# A minibinder against a Photorhabdus adhesin

Target, Photorhabdus adhesin: MKYSSIAYTIICLMPFYATGAGKLKDVCDGKLIANTSISSINITSNQNGNGPAMNVLVEGKWYDTYLTPGITEGNGVYGLYDMSHNAYLNALEVNICVRLGNLRGIELIYRP

Starting binder: GLDLDKDSNGTLVFKEGNLIIELILKDGTVDVTFKKLSKKVSDKFIKKKIEDVKDDFSDRPDITLNFKVEN

Predicted complex (target, then binder):
Amino acid sequence: MKYSSIAYTIICLMPFYATGAGKLKDVCDGKLIANTSISSINITSNQNGNGPAMNVLVEGKWYDTYLTPGITEGNGVYGLYDMSHNAYLNALEVNICVRLGNLRGIELIYRP
Amino acid sequence: GLDLDKDSNGTLVFKEGNLIIELILKDGTVDVTFKKLSKKVSDKFIKKKIEDVKDDFSDRPDITLNFKVEN
Repeated sequence: MKYSSIAYTIICLMPFYATGAGKLKDVCDGKLIANTSISSINITSNQNGNGPAMNVLVEGKWYDTYLTPGITEGNGVYGLYDMSHNAYLNALEVNICVRLGNLRGIELIYRP
Repeated sequence: GLDLDKDSNGTLVFKEGNLIIELILKDGTVDVTFKKLSKKVSDKFIKKKIEDVKDDFSDRPDITLNFKVEN
């Protein structure tokens, strides 16, 4: 009885290729801005009477994301904040998805 | 930007906080209506979103934009 679990034999619970997801460009519901960076980031507690928001500056334009979950955004907006903040702090190259001045998605680019 | 075909008709509705942005495409014209869900939504926000819509369509000279605000 040398190994108490054969659980080292990996059970793939789910194929991850089924949605075609992977690259932000393939799932972006707006315009992709590729190979760019976040040059400034802020958070406001009540932006324009519309609730808390974060704002990112990319290539001279400010994009916003409202941090109160909507039906379509769910809790994903806090993930957008976390990734955007991390990208800014570490000066990472990113791809972003924007729509009508709104930041919809962010993809961190691998850096060796 | 937005995946709007000039030769097709359609309606897109987005909610950003307490602002609803409705885009109705017909015959190369997009009628953009801003609907406030709260009186706290500022005119400054609406003006910014007008510019944001114009920016999104800046590579589409084939599309005419009309703007309307509902209170």

All complexes described here are modeled, and every binding outcome is a prediction drawn from them rather than a measurement.

## The binder's second and third strands

The first variant carries K15Y, at a position on binder strand 2 that has no steady contact with the target. The change is predicted to have essentially no effect. Y15 rests against target I71, and binder K48 gains a salt bridge to target D64, with no evident benefit. The starting design remains the parent, the best design so far, from which each variant is made.

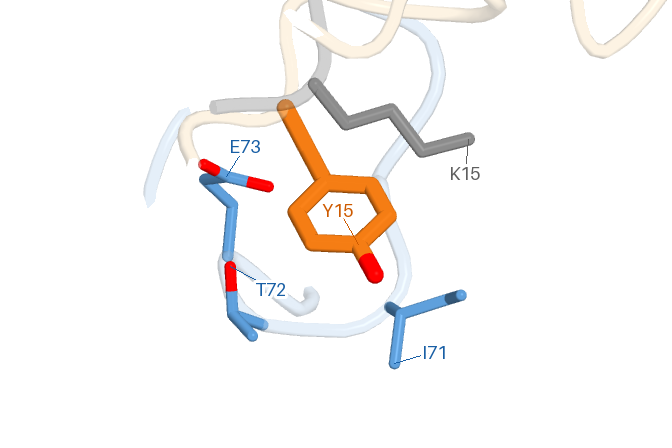
K15Y near target I71, T72 and E73, with the old side chain in gray, the new one in orange and target residues in blue. Each close-up shows one of several predicted models, with close polar atoms joined by dashes; the text counts only contacts that most of the models share.

The next variant combines E16R and K44R. Binder E16 makes a backbone hydrogen bond to target N50, packs against N102 and lies near the like-charged D64, while binder K44 only grazes target N48. Following these changes, the modeled complex is far less stable, and the parent is kept. No reliable pose emerges. Arginine may be too long for position 16, although the two changes cannot be separated.

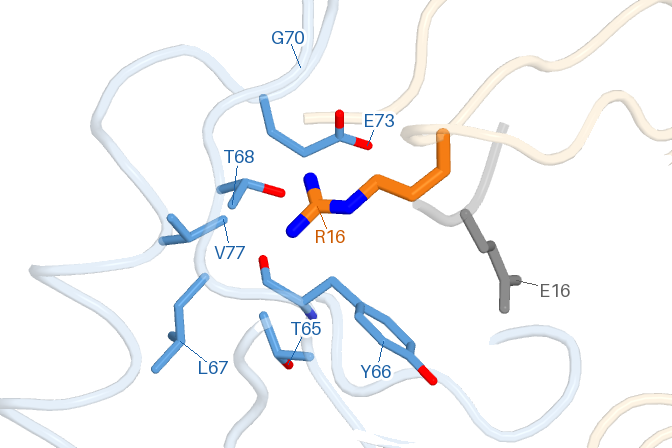
E16R, with the variant laid onto the parent's pose, near target Y66, T68 and E73.

F14R and K15R alter neighbors on strand 2, of which only F14 engages the target, lying against R99 and L100. The model suggests that the pair leaves affinity about where it was, so neither is adopted. R14 forms a salt bridge with target D29 but sits near the positive R99 and R104, effects that may cancel. R15 makes no steady contact.

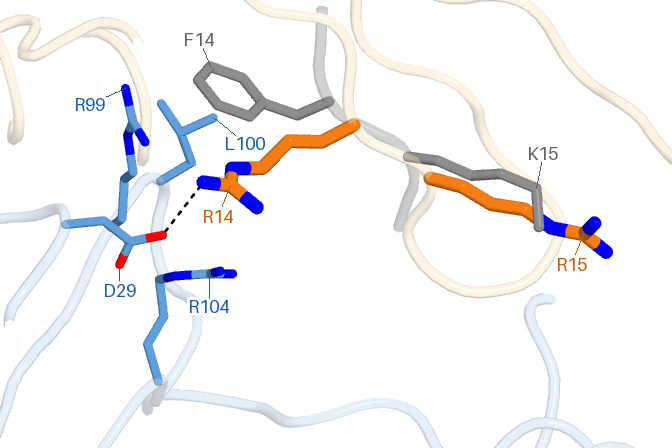
F14R and K15R, with target D29, R99, L100 and R104.

L23Y enlarges a strand 3 residue that lightly touches target L100. Relative to the parent, the change seems to disfavor complex formation in the model, and it is dropped. The variant has no dependable pose. A compact aliphatic side chain may suit the space beside target L100 better than a large ring with a polar tip.

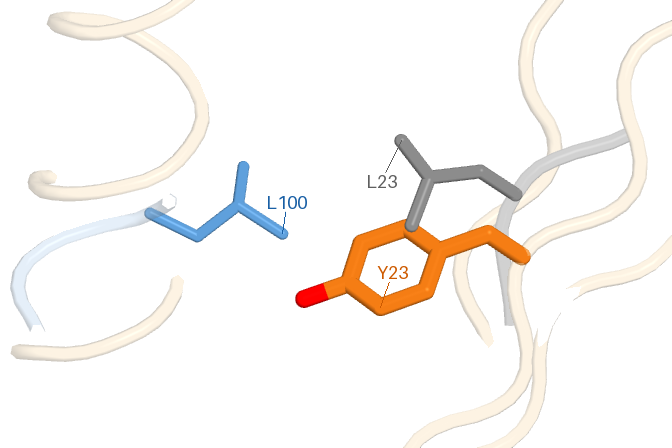
L23Y beside target L100.

## The helix and the target surface from N50 to L100

F45S removes the ring that binder helix 1 sets against target N48, N50 and Y66. The predicted effect is strongly unfavorable, and the parent stands. The model cannot place the variant with confidence, probably because serine is too small and polar to cover this patch.

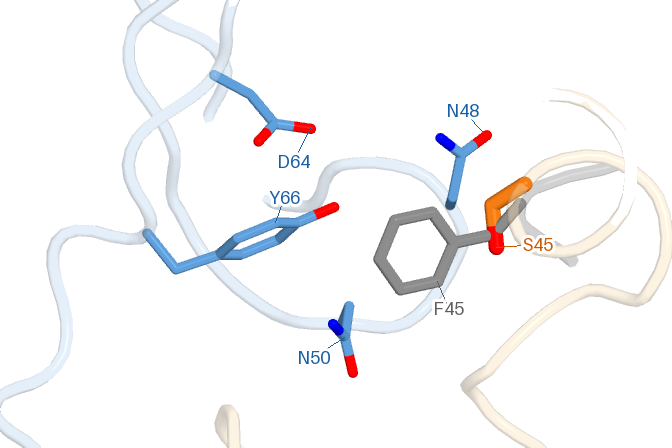
F45S, overlaid on the parent's pose, with target N48, N50, D64 and Y66.

V53K replaces a helix residue that packs against target L100. Following the change, the complex is predicted to be much less stable, and the variant is discarded. Its binding mode is unresolved. The snug contact with L100 probably depends on a small nonpolar residue, and lysine is both long and charged.

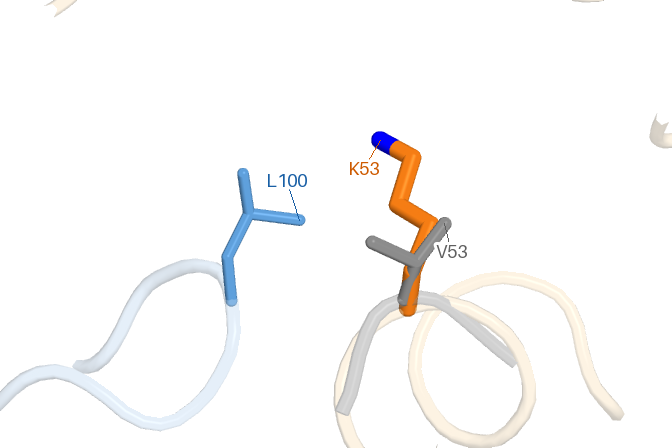
V53K, overlaid on the parent's pose, beside target L100.

E16Q neutralizes the binder glutamate that contacts target N50 and N102 and lies close to the acidic D64. The model suggests that this leaves affinity far lower than before, so E16 stays. No trustworthy pose is found, even though removing a like charge might look helpful. The contacts do not explain this. The carboxylate may help organize nearby positive side chains.

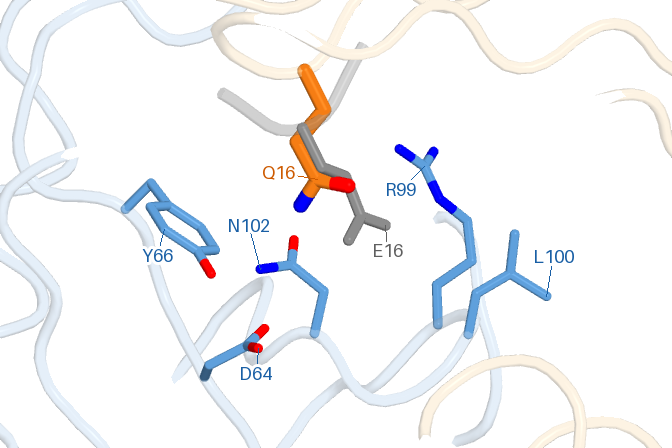
E16Q, overlaid on the parent's pose, with target D64, Y66, R99, L100 and N102.

F45L puts an aliphatic side chain in place of the ring that meets target N48, N50 and Y66. Relative to the parent, it seems to favor formation of the modeled complex, and this variant becomes the parent. L45 packs against the same residues. Taken with the serine result, this suggests that the site needs nonpolar bulk but not aromaticity, and that leucine fits it more comfortably.

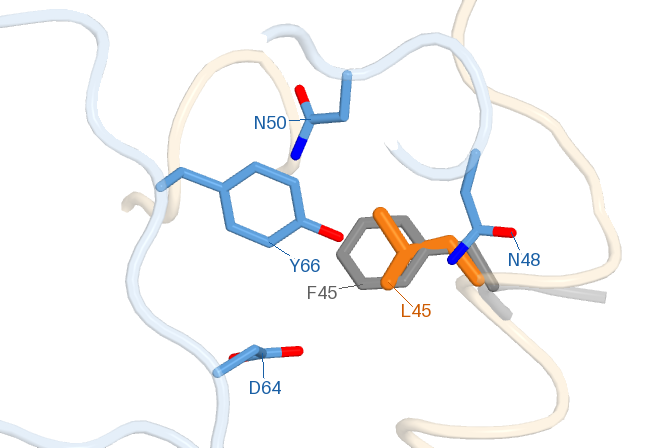
F45L against target N48, N50, D64 and Y66.

## The binder's loops and the residues facing L100

K15H and S38D change a strand position and a loop position, neither in steady contact with the target. Together they are predicted to be about neutral and are not retained. H15 just reaches target E73 and D38 makes no lasting contact, consistent with both lying outside the core of the interface.

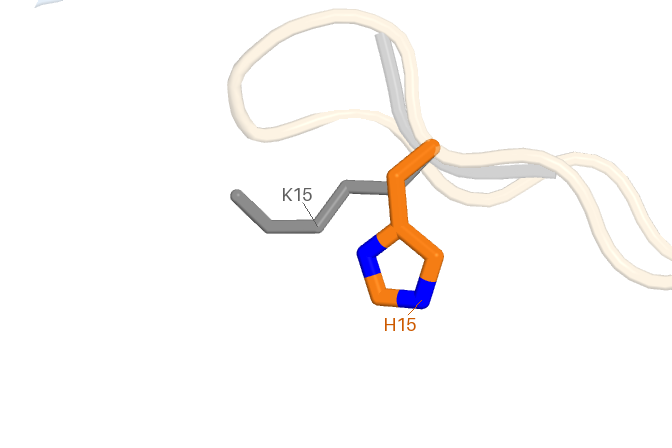
K15H, with no target residue close enough to be drawn.

L23R is paired with K48L. In the current parent, binder L23 brushes target L100 and binder K48 forms a salt bridge with target D64. Following these changes, the computed complex is far less stable, and the parent is unchanged. No pose can be assigned reliably. Placing a charge beside L100 and removing a partner for D64 could each be responsible.

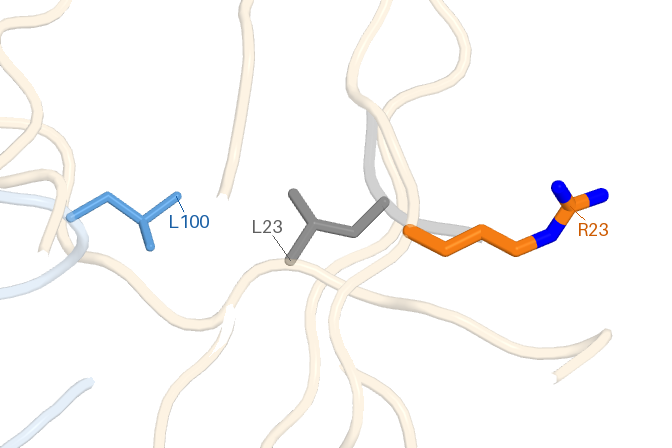
L23R, overlaid on the parent's pose, beside target L100.

G17H and L45S act on the same region: binder G17 skims target N50 and Y66, while binder L45 packs against these and N48. The model suggests that affinity ends up lower than before, and both changes are set aside. H17 lies along target N50, G51 and P52 and hydrogen bonds to T68. However, S45 scarcely reaches its former partners, and binder E16 trades its backbone bond to N50 and its packing on N102 for other contacts. As with F45S, lost packing at position 45 is a likely cause, though the histidine's own effect is unknown.

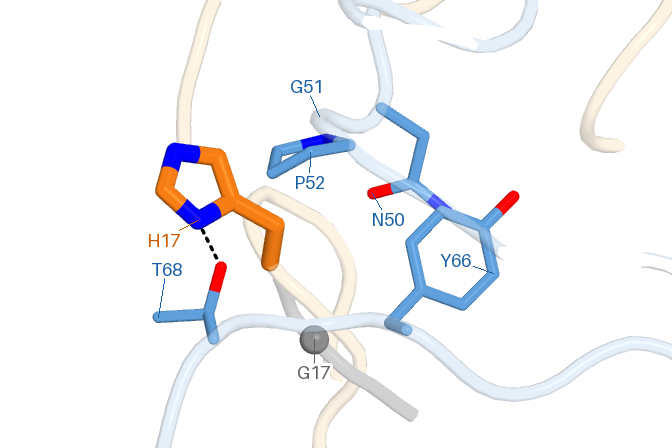
G17H with target N50, G51, P52, Y66 and T68.

L2W and V53I enlarge two nonpolar binder residues, L2 against target R99 and V53 against target L100. Relative to the parent, they seem to strongly disfavor complex formation in the model and are not carried forward. The pose is uncertain. Crowding around R99 and L100 is plausible, but it cannot be pinned on either change.

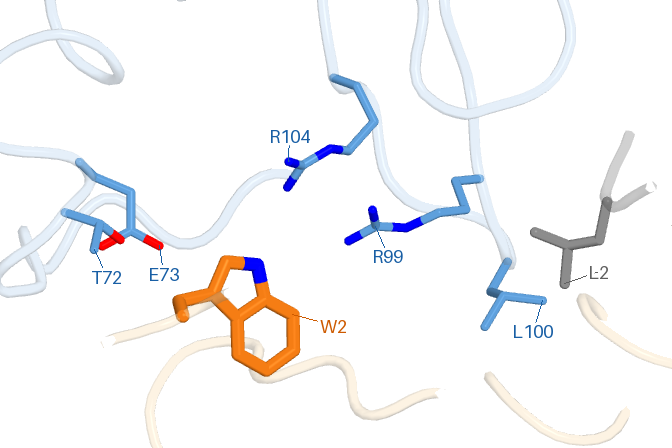
L2W, overlaid on the parent's pose, with target T72, E73, R99, L100 and R104.

D55A and D56L remove neighboring carboxylates from the helix. Binder D55 forms a salt bridge with target K61, and binder D56 packs against target L100 and hydrogen bonds to its backbone. The pair is predicted to be highly unfavorable, so both aspartates stay. The model settles on no clear pose. Neither new side chain can make these polar interactions, which probably anchor this end of the helix.

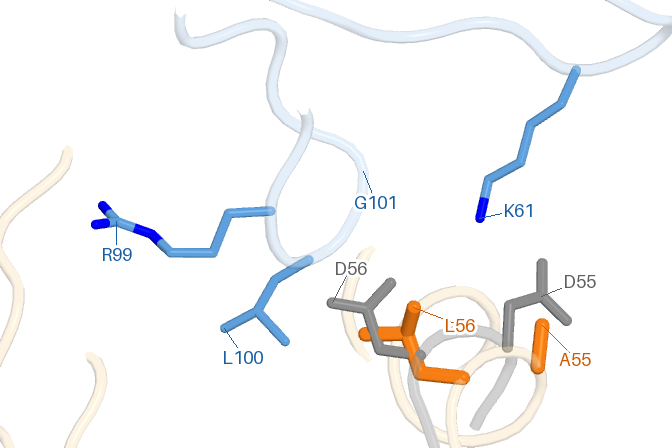
D55A and D56L, overlaid on the parent's pose, with target K61, R99, L100 and G101.

## The N-terminus and the contacts around target R99 and D64

G1S adds a small side chain to the binder's first residue, which only grazes target G30 and K31. Following the change, the modeled complex is about equally stable, and G1 is kept. S1 makes a backbone-to-backbone hydrogen bond with target G30, and binder L2 gains contact with target L100. A bond at an exposed, probably mobile terminus may be worth little.

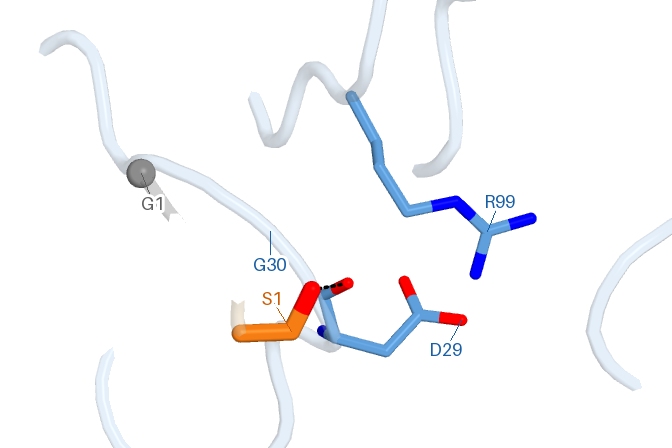
G1S, with the parent laid onto the new pose, near target D29, G30 and R99.

S8G and F14Q both fall in strand 2, where S8 has no steady target contact and F14 lies against target R99 and L100. The model suggests that the pair leaves affinity much higher than before, and this variant becomes the parent. G8 remains out of contact. Q14 keeps the packing and adds hydrogen bonds to the side chain and backbone of R99. Binder L12 now packs against target R99 and binder L23 against L100, while binder K49 gains a hydrogen bond to the backbone of target G101. A neutral amide can pair with arginine without the repulsion R14 faced, making Q14 the likelier contributor, but an effect of G8 on the fold is not excluded.

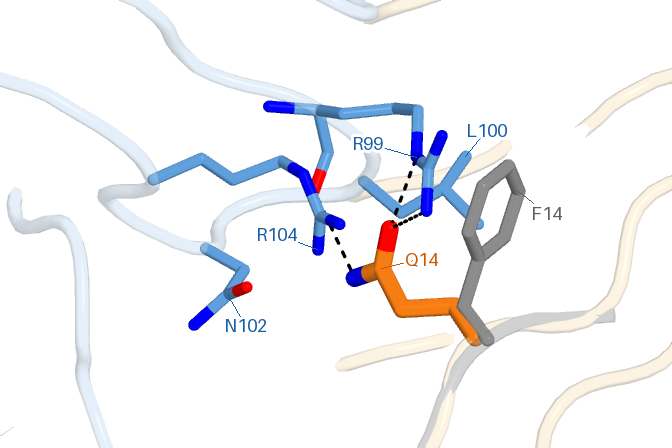
F14Q, with the previous parent laid onto the new pose, among target R99, L100, N102 and R104.

K49E reverses the charge of a helix residue that forms a salt bridge with target D64 and hydrogen bonds to the backbone of L100 and G101. Relative to the parent, it seems to disfavor the modeled complex and is rejected. E49 loses these interactions and sits near the like-charged D64. Minor gains elsewhere apparently cannot replace a positive hydrogen bond donor here.

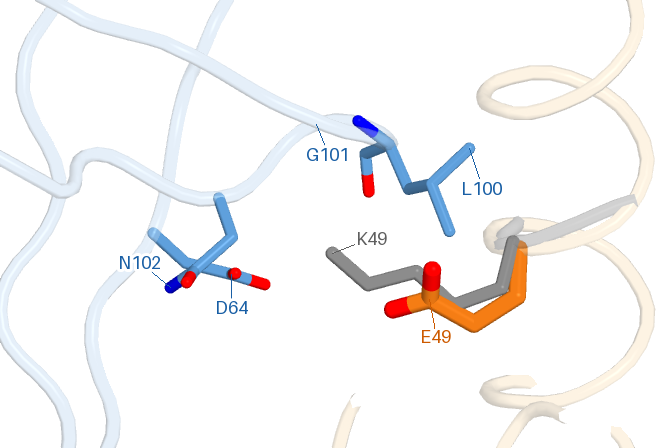
K49E with target D64, L100, G101 and N102.

Q14M and L23E replace the binder's hydrogen bonding partner for target R99 and a leucine that packs against target L100. The prediction is strongly unfavorable, and the parent is retained. The pose shifts: M14 contacts target L100 and R104 with no hydrogen bonds to R99, and E23 lies against the nonpolar L100. Binder D52 also loses its salt bridge to target K61. Either change could contribute, through lost hydrogen bonds or a poorly accommodated charge.

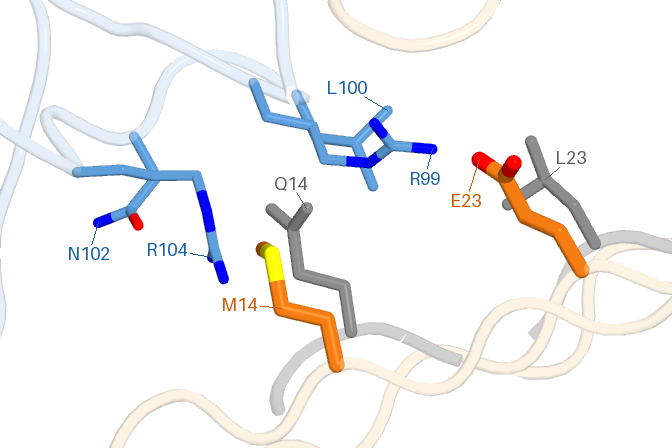
Q14M and L23E with target R99, L100, N102 and R104.

K15E reverses the charge of a binder residue that now lightly touches target G70 and E73. Following the change, the complex is predicted to be about as stable, and K15 remains. E15 only brushes E73. Tyrosine, arginine, histidine and glutamate have all appeared here in neutral variants, suggesting that the target is largely indifferent to this side chain.

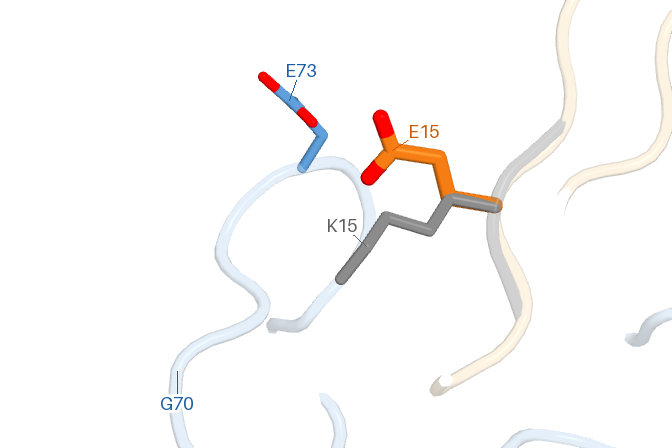
K15E near target G70 and E73.

G1Y is combined with K49A. Binder G1 has no steady contact in this parent, whereas binder K49 links target D64 to the L100 and G101 backbone. The model suggests that the changes leave affinity far lower than before, and they are dropped. Y1 packs against target G30 and R99, but A49 has no steady contact, the pose shifts, and binder S42 loses its backbone hydrogen bond to target N48. Loss of the lysine would fit the K49E result, although Y1 may also pull the binder out of place.

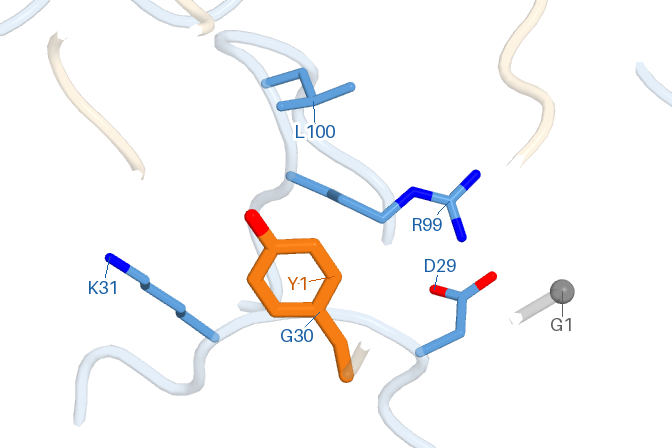
G1Y, with the parent laid onto the new pose, near target D29, G30, K31, R99 and L100.

## The interface as a whole

The best design carries S8G, F14Q and F45L. It has a confidently modeled interface and is predicted to bind far better than the starting design.

Final binder: GLDLDKDGNGTLVQKEGNLIIELILKDGTVDVTFKKLSKKVSDKLIKKKIEDVKDDFSDRPDITLNFKVEN

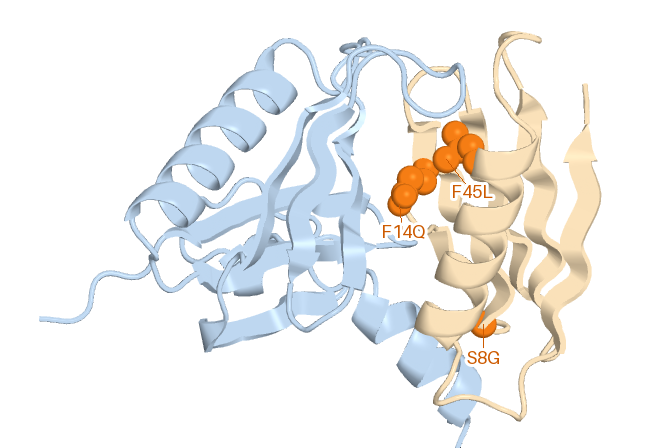
The final complex, with the target in pale blue, the binder in pale orange and side chains that differ from the start as orange spheres.

The predictions favor a binder that closely surrounds target R99 and L100. Glutamine at binder position 14, tested together with G8, offers R99 neutral hydrogen bonding, and L12 packs alongside. Around L100, the favored residues are the compact, nonpolar L23 and V53. Every variant with a larger or charged residue at either position is predicted to fare worse.

At target N48, N50 and Y66, the predictions favor leucine at binder position 45 over phenylalanine, and either over serine. Backbone hydrogen bonds from binder E16, N18 and S42 hold the same target loop. Position 16 is best left as glutamate, despite its proximity to target D64.

Along the helix, the models favor complementary charges: binder K48 and K49 toward target D64, and binder D52 and D55 toward target K61, with K49 and D56 also bonding to the L100 backbone. Of these, only K49 is tested alone. Binder positions 15 and 38 appear tolerant, and extra contacts at the N-terminus bring no predicted gain. The changes to avoid are those that crowd L100, shrink position 45 to a small polar residue, or strip the helix of its matching charges.